# Side-chain requirements of a nanobody directed at a YhbY family protein

A protein surface that mixes hydrocarbon with charges of both signs poses a double problem: a binder must cover the nonpolar atoms while leaving each nearby charge either paired or exposed to water. The site examined here, on a putative RNA-binding protein of the YhbY family from Bacillota, was of this kind, and the binder was a nanobody. All structures and binding effects described below were predicted by computation, and none was measured.

Target sequence: MLTNKQKKYLRSEAHSLNPIFQIGKDGTSTKQINSINDALKVKELIKVKLLGTCPQSINEVSIDICSKTRAEVVHIIGHTIILYKQSEKRIYKLP

Starting nanobody: DVQLQASGGGSVQAGGSLRLSCVASQNISTMDVRGWYRQVPGSQRERVALIGSDLIYQAGSVEGRFTISRDNAKNSIYLQMNNLKPEDSAVYYCRADVRRVYWGQGTQVTVSS

The predicted pose of the binder on its target:
């Protein structure tokens, strides 16, 4: 749904953000995904990091999160996923 | 409700190929996840491959041999299965995660040595 221009804008906005979620040995549990979804409603743009103990690949984690939260992947770099979900507040002005 | 129709199963000898198809009764958003799972009697369904918006996942056991793809114009996903092995024998189910989980009826794949 995001265009390449919108992803580029959001990547720029995410540059200074720190990951606020770490996915470890339990993977994408229901509680973890619910917490991620709650954060997306407030912040719209977040980073999620996979720890070395995570049994899932970054693609699998990204697909699971997006499936259940309806967020979109902005970018994946290293072990970090940048996620975006528009909220009613419209915090980010997408180009 | 979404209905999923799986097809393309059959019997082949080891080393052979099959292509599974799954047709949805209505358009599914590219943001919705679709995939293939398989089940041997007495075991849980295992995830084989997933396709999301821009990402694909494949289980390690099928990496390099199976390829998931989609055709949005036909509301379909596919699983190309190459170099089939007897351990790939199972019922293959397609799945769609829209607002809820939908499963196809399954298609049997049997690989003989």
């Amino acid at each position: 749904m995001l265009t390449n221009k919108q992803k580029k804008y959001l990547r720029s906005e995410a540059h200074s953000l720190n990951p606020i979620f770490q996915i470890g040995k339990d993977g994408t549990s229901t509680k973890q995904i619910n917490s991620i979804n709650d954060a997306l409603k407030v912040k719209e743009l977040i980073k999620v990091k996979l720890l070395g103990t995570c049994p899932q690949s970054i693609n699998e984690v990204s697909i699971d999160i997006c499936s259940k939260t309806r967020a979109e992947v902005v970018h994946i770099i290293g072990h970090t996923i940048i996620l975006y979900k528009q909220s009613e507040k419209r915090i980010y002005k997408l180009p | 409700d979404v209905q999923l129709q799986a097809s393309g199963g059959g019997s082949v000898q080891a080393g052979g190929s099959l292509r599974l198809s799954c047709v949805a009764s209505q358009n599914i958003s590219t943001m919705d996840v679709r995939g293939w799972y398989r089940q041997v009697p007495g075991s849980q369904r295992e995830r084989v491959a997933l396709i999301g918006s821009d990402l694909i996942y494949q289980a390690g056991s099928v990496e390099g041999r199976f390829t998931i793809s989609r055709d949005n114009a036909k509301n379909s996903i596919y699983l190309q299965m190459n170099n089939l092995k007897p351990e790939d024998s199972a019922v293959y189910y397609c799945r769609a995660d829209v607002r809820r989980v939908y499963w196809g009826q399954g298609t049997q794949v049997t690989v003989s040595s």

Residues were numbered sequentially along each chain, without an antibody numbering scheme. The site centred on the target helix running from Asn59 to Lys68, together with neighbouring loop and strand residues. The nanobody approached it mainly through CDR1 and CDR2, while its framework residue Arg47 formed salt bridges with target Glu60 and Asp64. Every edit was made in the nanobody, and each mutant was built on and compared with the current lead, the best design up to that point.

## M31R

Met31, in CDR1, rested against target Met1 and Glu72. The effect of M31R was to strengthen predicted binding. The arginine donated a hydrogen bond to the backbone of target Arg70, suggesting that a long side chain with a polar tip suited this spot. The mutant became the current lead.

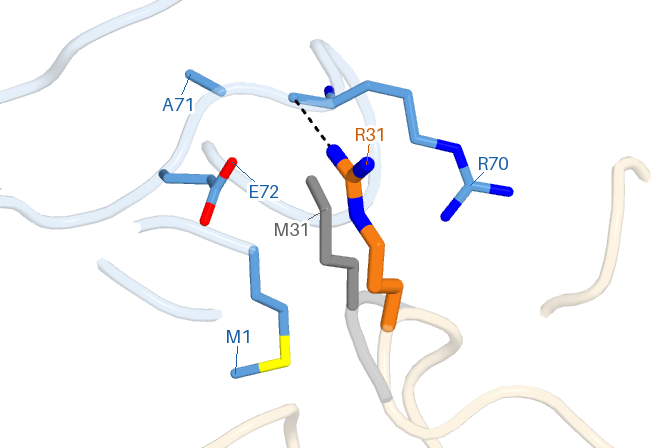
M31R beside target Met1, Arg70, Ala71 and Glu72, with the old side chain in gray, the new one in orange and target residues in blue. These views use one predicted model apiece and draw its polar contacts as dashes; the text follows the consensus of the predictions, so the two can differ.

## I56L

Ile56, in CDR2, made a backbone hydrogen bond to target Asn59. With I56L, modelled binding became much worse, and no reliable pose emerged. Leucine offers the same backbone groups, so the contact did not explain the loss. Moving the side-chain branch may have disturbed the local conformation.

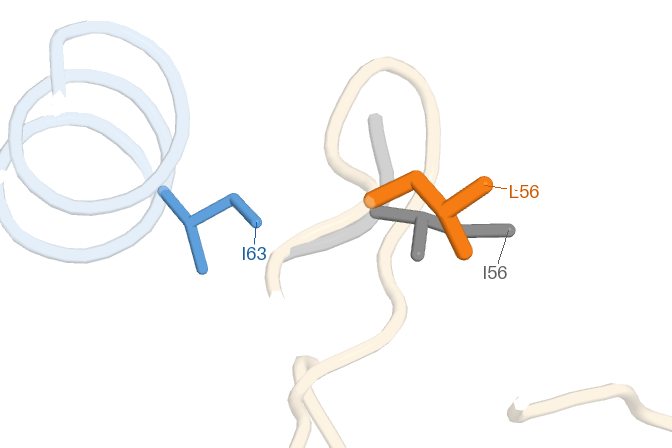
I56L near target Ile63, overlaid on the earlier design's pose.

## S53P

Ser53, in CDR2, only grazed target Met1. S53P had no appreciable consequence for predicted complex formation. Both the proline and nanobody Arg31 now lay against Met1, but this extra packing apparently counted for little, and serine was retained.

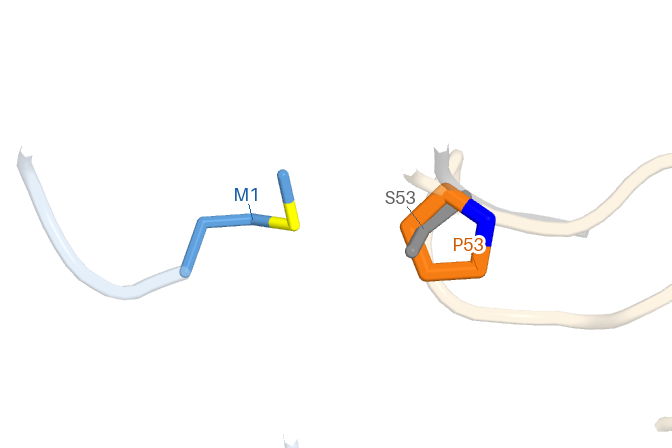
S53P next to target Met1.

## Y57H

The ring of Tyr57, in CDR2, lay against target Glu60. The computed affinity of the Y57H mutant stayed about level with that of the current lead. Histidine kept the contact and added a hydrogen bond to target Ser57, so a smaller polar ring seemed an adequate substitute. The edit was not carried forward.

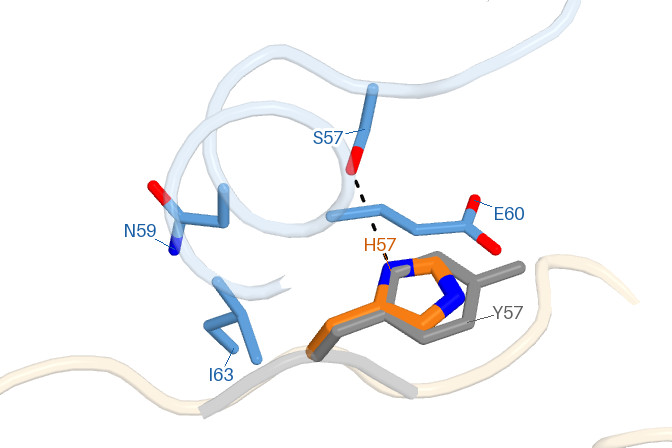
Y57H among target Ser57, Asn59, Glu60 and Ile63.

## R31P

Arg31 supplied the hydrogen bond to the target's Arg70 backbone. What R31P did was reduce predicted binding. Proline, which has no donor, scarcely reached Arg70, and the neighbouring salt bridge from nanobody Asp32 to that residue also disappeared. The rigid ring may have shifted CDR1, and the edit was rejected.

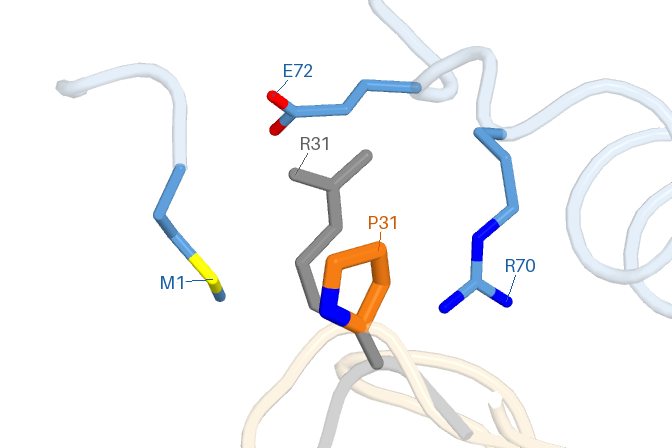
R31P facing target Met1, Arg70 and Glu72.

## R31D+D32H

Both CDR1 residues engaged target Arg70, Arg31 through a hydrogen bond to its backbone and Asp32 through a salt bridge. For R31D+D32H, predicted binding deteriorated sharply. Asp31 found no stable partner, and His32 offered Arg70 a hydrogen bond in place of the ion pair. Either change could have been costly, and the pair was discarded without their effects being separated.

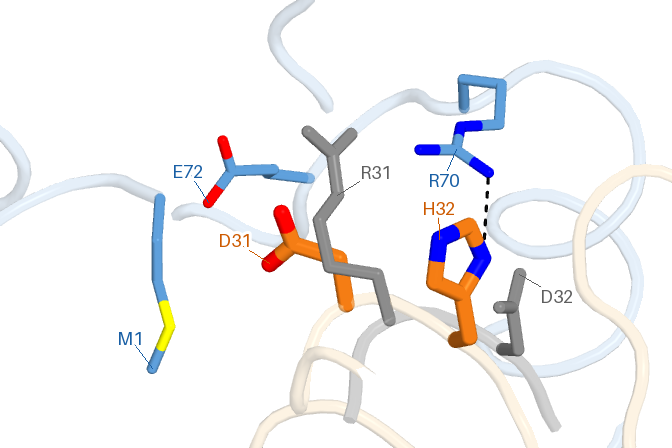
R31D+D32H with target Met1, Arg70 and Glu72.

## R31Q

R31Q exchanged the arginine that bonded to the target's Arg70 backbone for a neutral amide. The computed consequence for complex formation was negligible. Gln31 merely brushed target Met1 and Glu72, while nanobody Tyr57 gained a hydrogen bond to target Glu60, possibly in compensation. A positive charge thus appeared dispensable at position 31, although arginine stayed in the current lead.

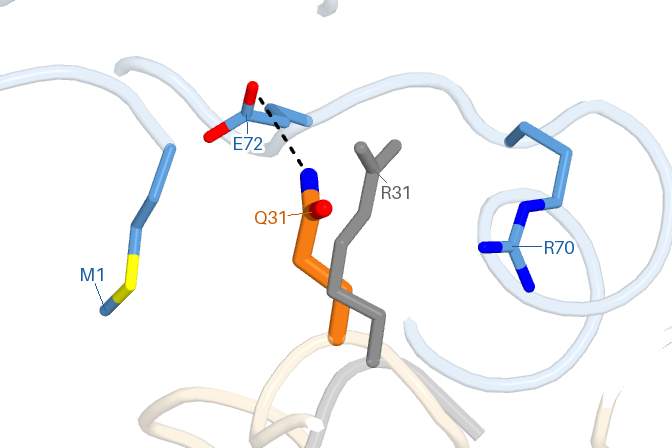
R31Q near target Met1, Arg70 and Glu72.

## L55N

In the current lead, Leu55 of CDR2 sat against target Ile63 and Ile76. The predicted affinity of the L55N mutant fell below that of the lead. Asparagine still touched Ile63 and formed hydrogen bonds to target Asn59 and Ser62, but lost Ile76. These bonds probably failed to repay the cost of taking an amide out of water and giving up nonpolar contact. Leucine was kept.

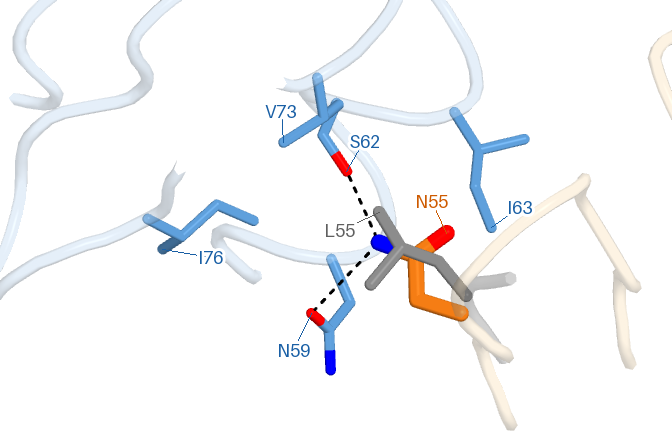
L55N amid target Asn59, Ser62, Ile63, Val73 and Ile76.

## I56V+Y57L

Ile56 held the backbone hydrogen bond to target Asn59, and Tyr57 covered target Glu60. Together, I56V+Y57L greatly weakened predicted binding and left the pose uncertain. Shortening the isoleucine or removing the ring could each have unsettled this stretch of CDR2. Neither was tested alone, and neither was retained.

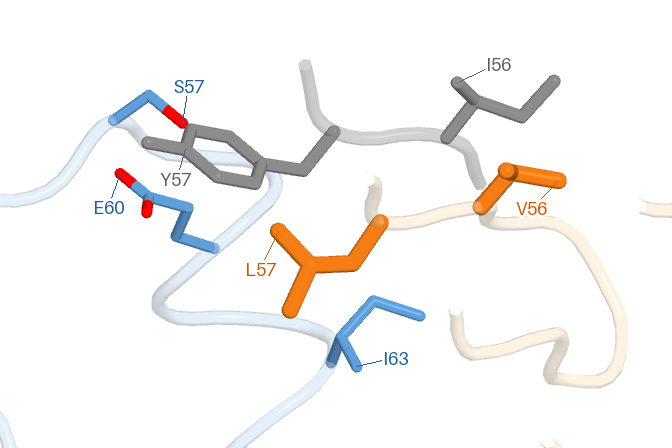
I56V+Y57L with target Ser57, Glu60 and Ile63.

## R31E

R31E reversed the charge of the residue that bonded to the target's Arg70 backbone. Modelled binding became far poorer, with no dependable placement of the nanobody. Since neutral glutamine, of similar size, had been tolerated, the likely cause was the negative charge, which would have lain near target Glu72. The edit was dropped.

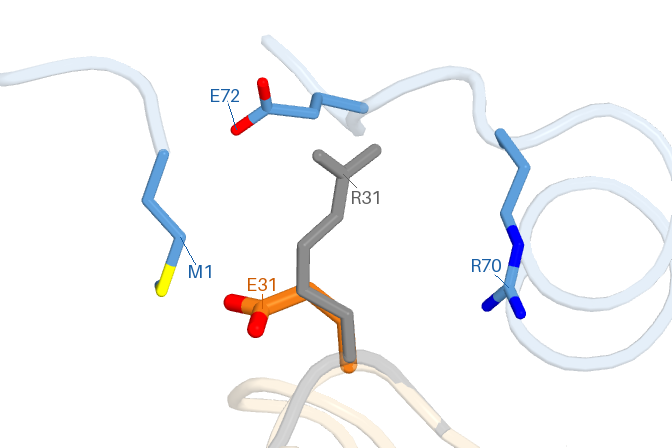
R31E superimposed on the earlier design's pose, near target Met1, Arg70 and Glu72.

## D54N

Asp54, in CDR2, had formed a salt bridge with target Lys7 in the starting complex. The predicted consequence of D54N for complex formation was a large loss. Asparagine made only marginal contact with the lysine. Because the edit preserved size and shape while removing charge, the carboxylate itself appeared to matter, and it was kept.

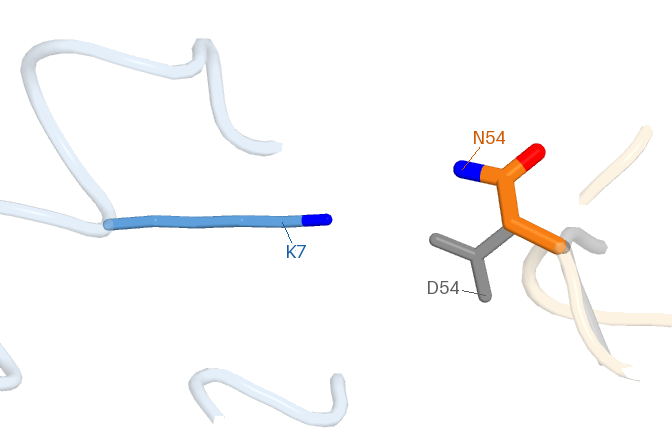
D54N opposite target Lys7.

## L55F

L55F placed an aromatic ring where leucine met target Ile63 and Ile76. The mutant's expected affinity sank far below that of the current lead, and no credible pose was obtained. Hydrophobicity alone was evidently insufficient, perhaps because the space could not take a broad, rigid ring. Leucine again remained.

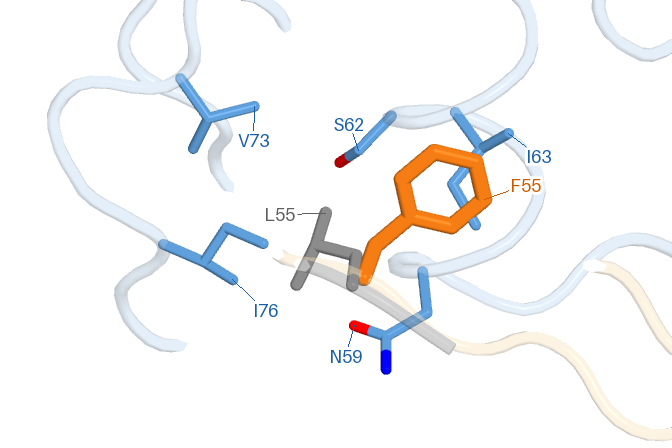
L55F laid onto the earlier design's pose, with target Asn59, Ser62, Ile63, Val73 and Ile76.

## G52R+Y57R

In CDR2, Gly52 lay at the limit of contact with target Ile63, and Tyr57 rested on target Glu60. The effect of G52R+Y57R was a severe reduction in predicted binding, without a well-defined complex. A charge beside Ile63 or the loss of the ring at position 57 might have been responsible. The two could not be distinguished, and both edits were abandoned.

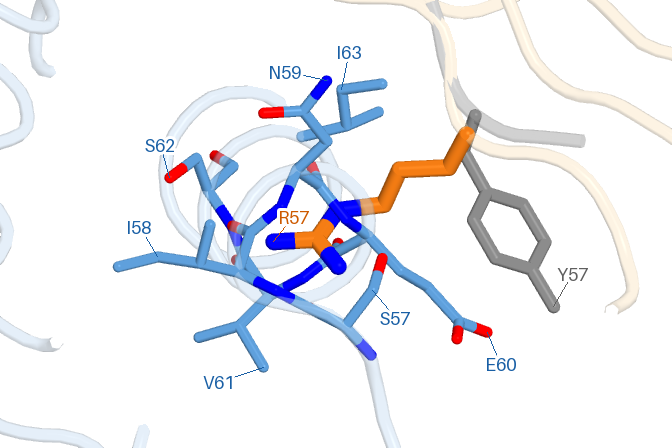
The Y57R edit of this mutant on the earlier design's pose, alongside target residues Ser57 to Ile63.

## L50R

Leu50, also in CDR2, packed against target Ile63. In the case of L50R, computed binding worsened greatly and the pose became unreliable. Although the acidic target residues Glu60 and Asp64 were nearby, the position seemed to require a nonpolar cover for Ile63, which a guanidinium group provides poorly. The edit was rejected.

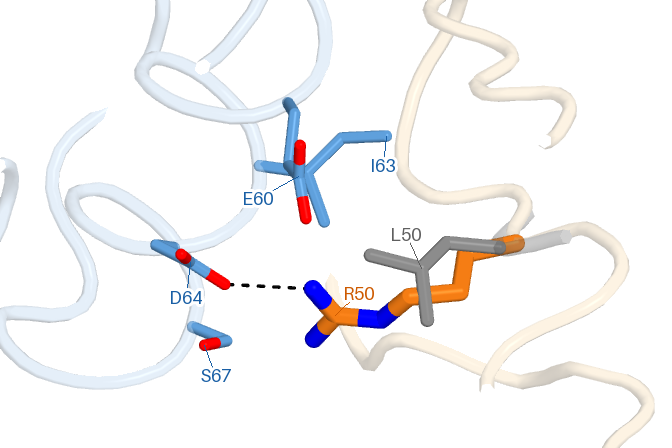
L50R with target Glu60, Ile63, Asp64 and Ser67.

## R31F+L55Y

R31F+L55Y introduced rings in place of Arg31, the donor to the target's Arg70 backbone, and Leu55, the partner of target Ile63 and Ile76. The consequence for modelled complex formation was a heavy loss, and no convincing pose remained. Crowding at position 55 would agree with the L55F result, but Phe31 may also have contributed. Neither edit was adopted.

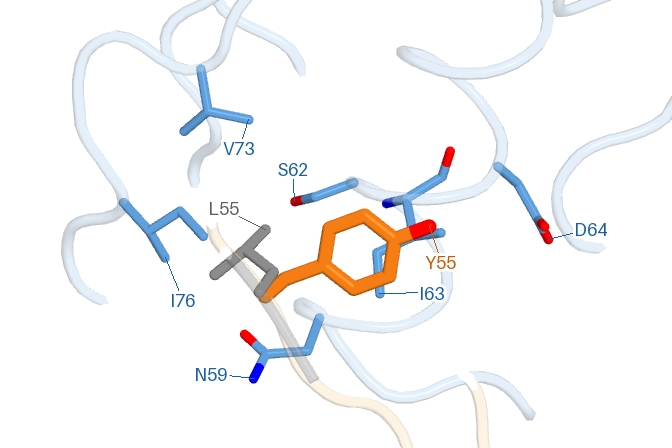
The L55Y edit of this mutant, set on the earlier design's pose near target Asn59, Ser62, Ile63, Asp64, Val73 and Ile76.

## V33A

Val33, in CDR1, pressed against target Ile63 and Ser67. The predicted affinity of the V33A mutant rose above that of the current lead. Alanine only skimmed the same two residues, so added contact could not account for the gain. Removing the branched side chain may instead have let the surrounding residues settle against the helix. This mutant, carrying M31R+V33A, became the current lead.

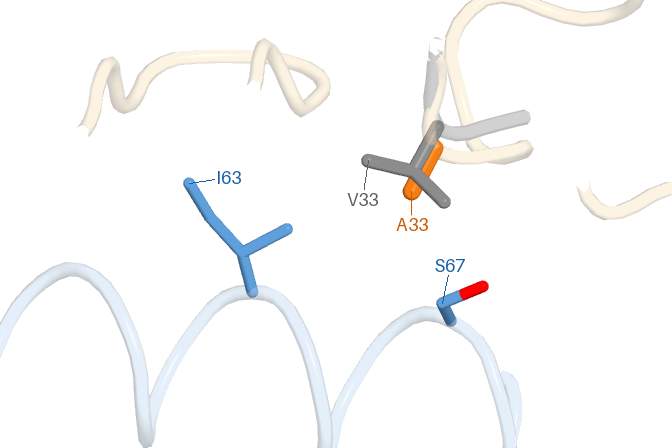
V33A facing target Ile63 and Ser67.

## G52L+D97E

Gly52 hardly reached target Ile63, and Asp97, in CDR3, hardly reached target Ser67. Together, G52L+D97E increased predicted binding. Leu52 packed against target Ile63, Cys66 and Ser67, while the longer Glu97 formed a salt bridge with target Lys68. Nanobody Leu55 also exchanged its contact with target Ile76 for one with Ser62. Filling a gap and adding an ion pair were both plausible benefits, although neither edit could be credited separately. Both entered the current lead.

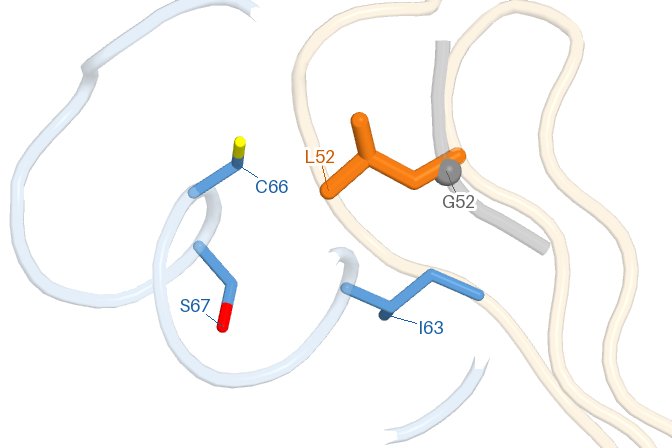
The G52L edit of this mutant against target Ile63, Cys66 and Ser67.

## R31Y

In the current lead, Arg31 lay along target Met1 and Glu72 and still bonded to the Arg70 backbone. With R31Y, expected binding became much weaker, and the nanobody could not be placed with confidence. Methionine, arginine and glutamine are all flexible, and a stiff ring may have been unable to follow the same path. Arginine was retained.

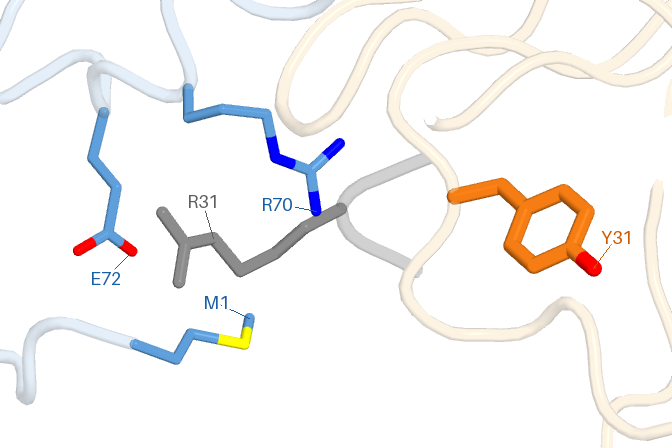
R31Y overlaid on the earlier design's pose, beside target Met1, Arg70 and Glu72.

## L52I

L52I substituted an isomer for the leucine that covered target Ile63, Cys66 and Ser67. Its predicted consequence for complex formation was a marked loss. Isoleucine touched the same three residues, and nanobody Arg31 even gained a salt bridge with target Glu72, so the contacts did not explain the result. Branching next to the backbone may have strained the fit, and the edit was not kept.

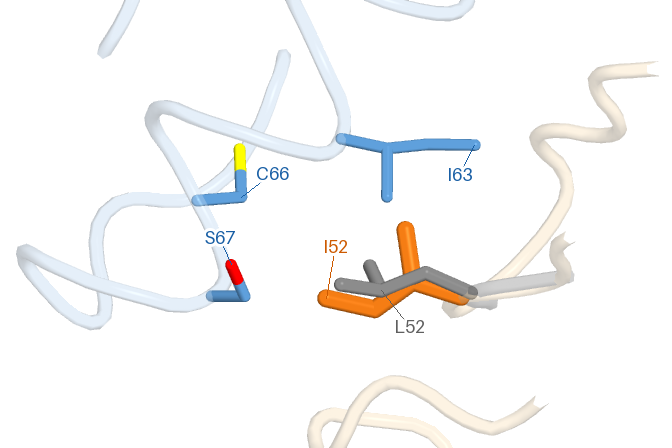
L52I with target Ile63, Cys66 and Ser67.

## The resulting design and the preferences of the site

The best design overall carried M31R+V33A+G52L+D97E. It was predicted to bind far better than the starting nanobody, through a confidently modelled interface.

Final nanobody: DVQLQASGGGSVQAGGSLRLSCVASQNISTRDARGWYRQVPGSQRERVALILSDLIYQAGSVEGRFTISRDNAKNSIYLQMNNLKPEDSAVYYCRAEVRRVYWGQGTQVTVSS

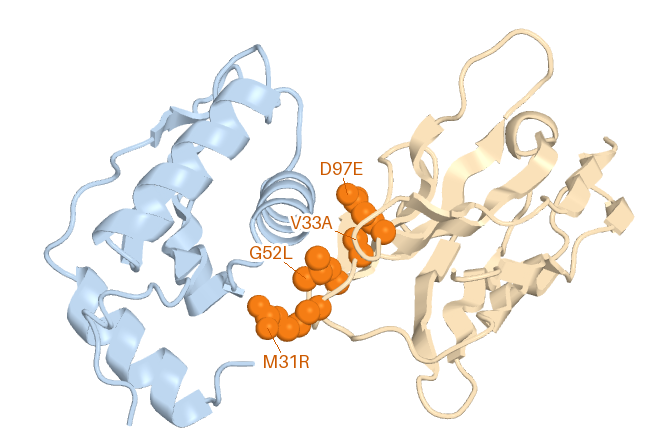
The whole final complex, with the target in pale blue, the nanobody in pale orange and side chains that differ from the start as orange spheres.

The predictions favoured an aliphatic centre built around target Ile63, covered by leucines at nanobody positions 50, 52 and 55, with a small alanine at 33. Shape mattered as well as hydrophobicity: isoleucine at 52, phenylalanine at 55 and leucine in place of Ile56 were each strongly disfavoured. Arginine at 50 and asparagine at 55 were also poor replacements, even though the asparagine added hydrogen bonds.

Around this centre, the favoured design matched the target's charges. Nanobody Asp32 paired with target Arg70, Glu97 with Lys68, and Arg47 with Glu60 and Asp64, although none of these pairs was tested in isolation. The predictions also argued for keeping Asp54, even though its initial bridge to target Lys7 was not among the contacts of the final model.

Position 31 was best served by a long, flexible polar side chain, either arginine or glutamine, whereas glutamate, proline and tyrosine were to be avoided. Position 57 accepted either tyrosine or histidine against target Glu60, and position 53 either serine or proline. Overall, the predictions favoured closely fitted aliphatic side chains on the helix, bordered by complementary charges.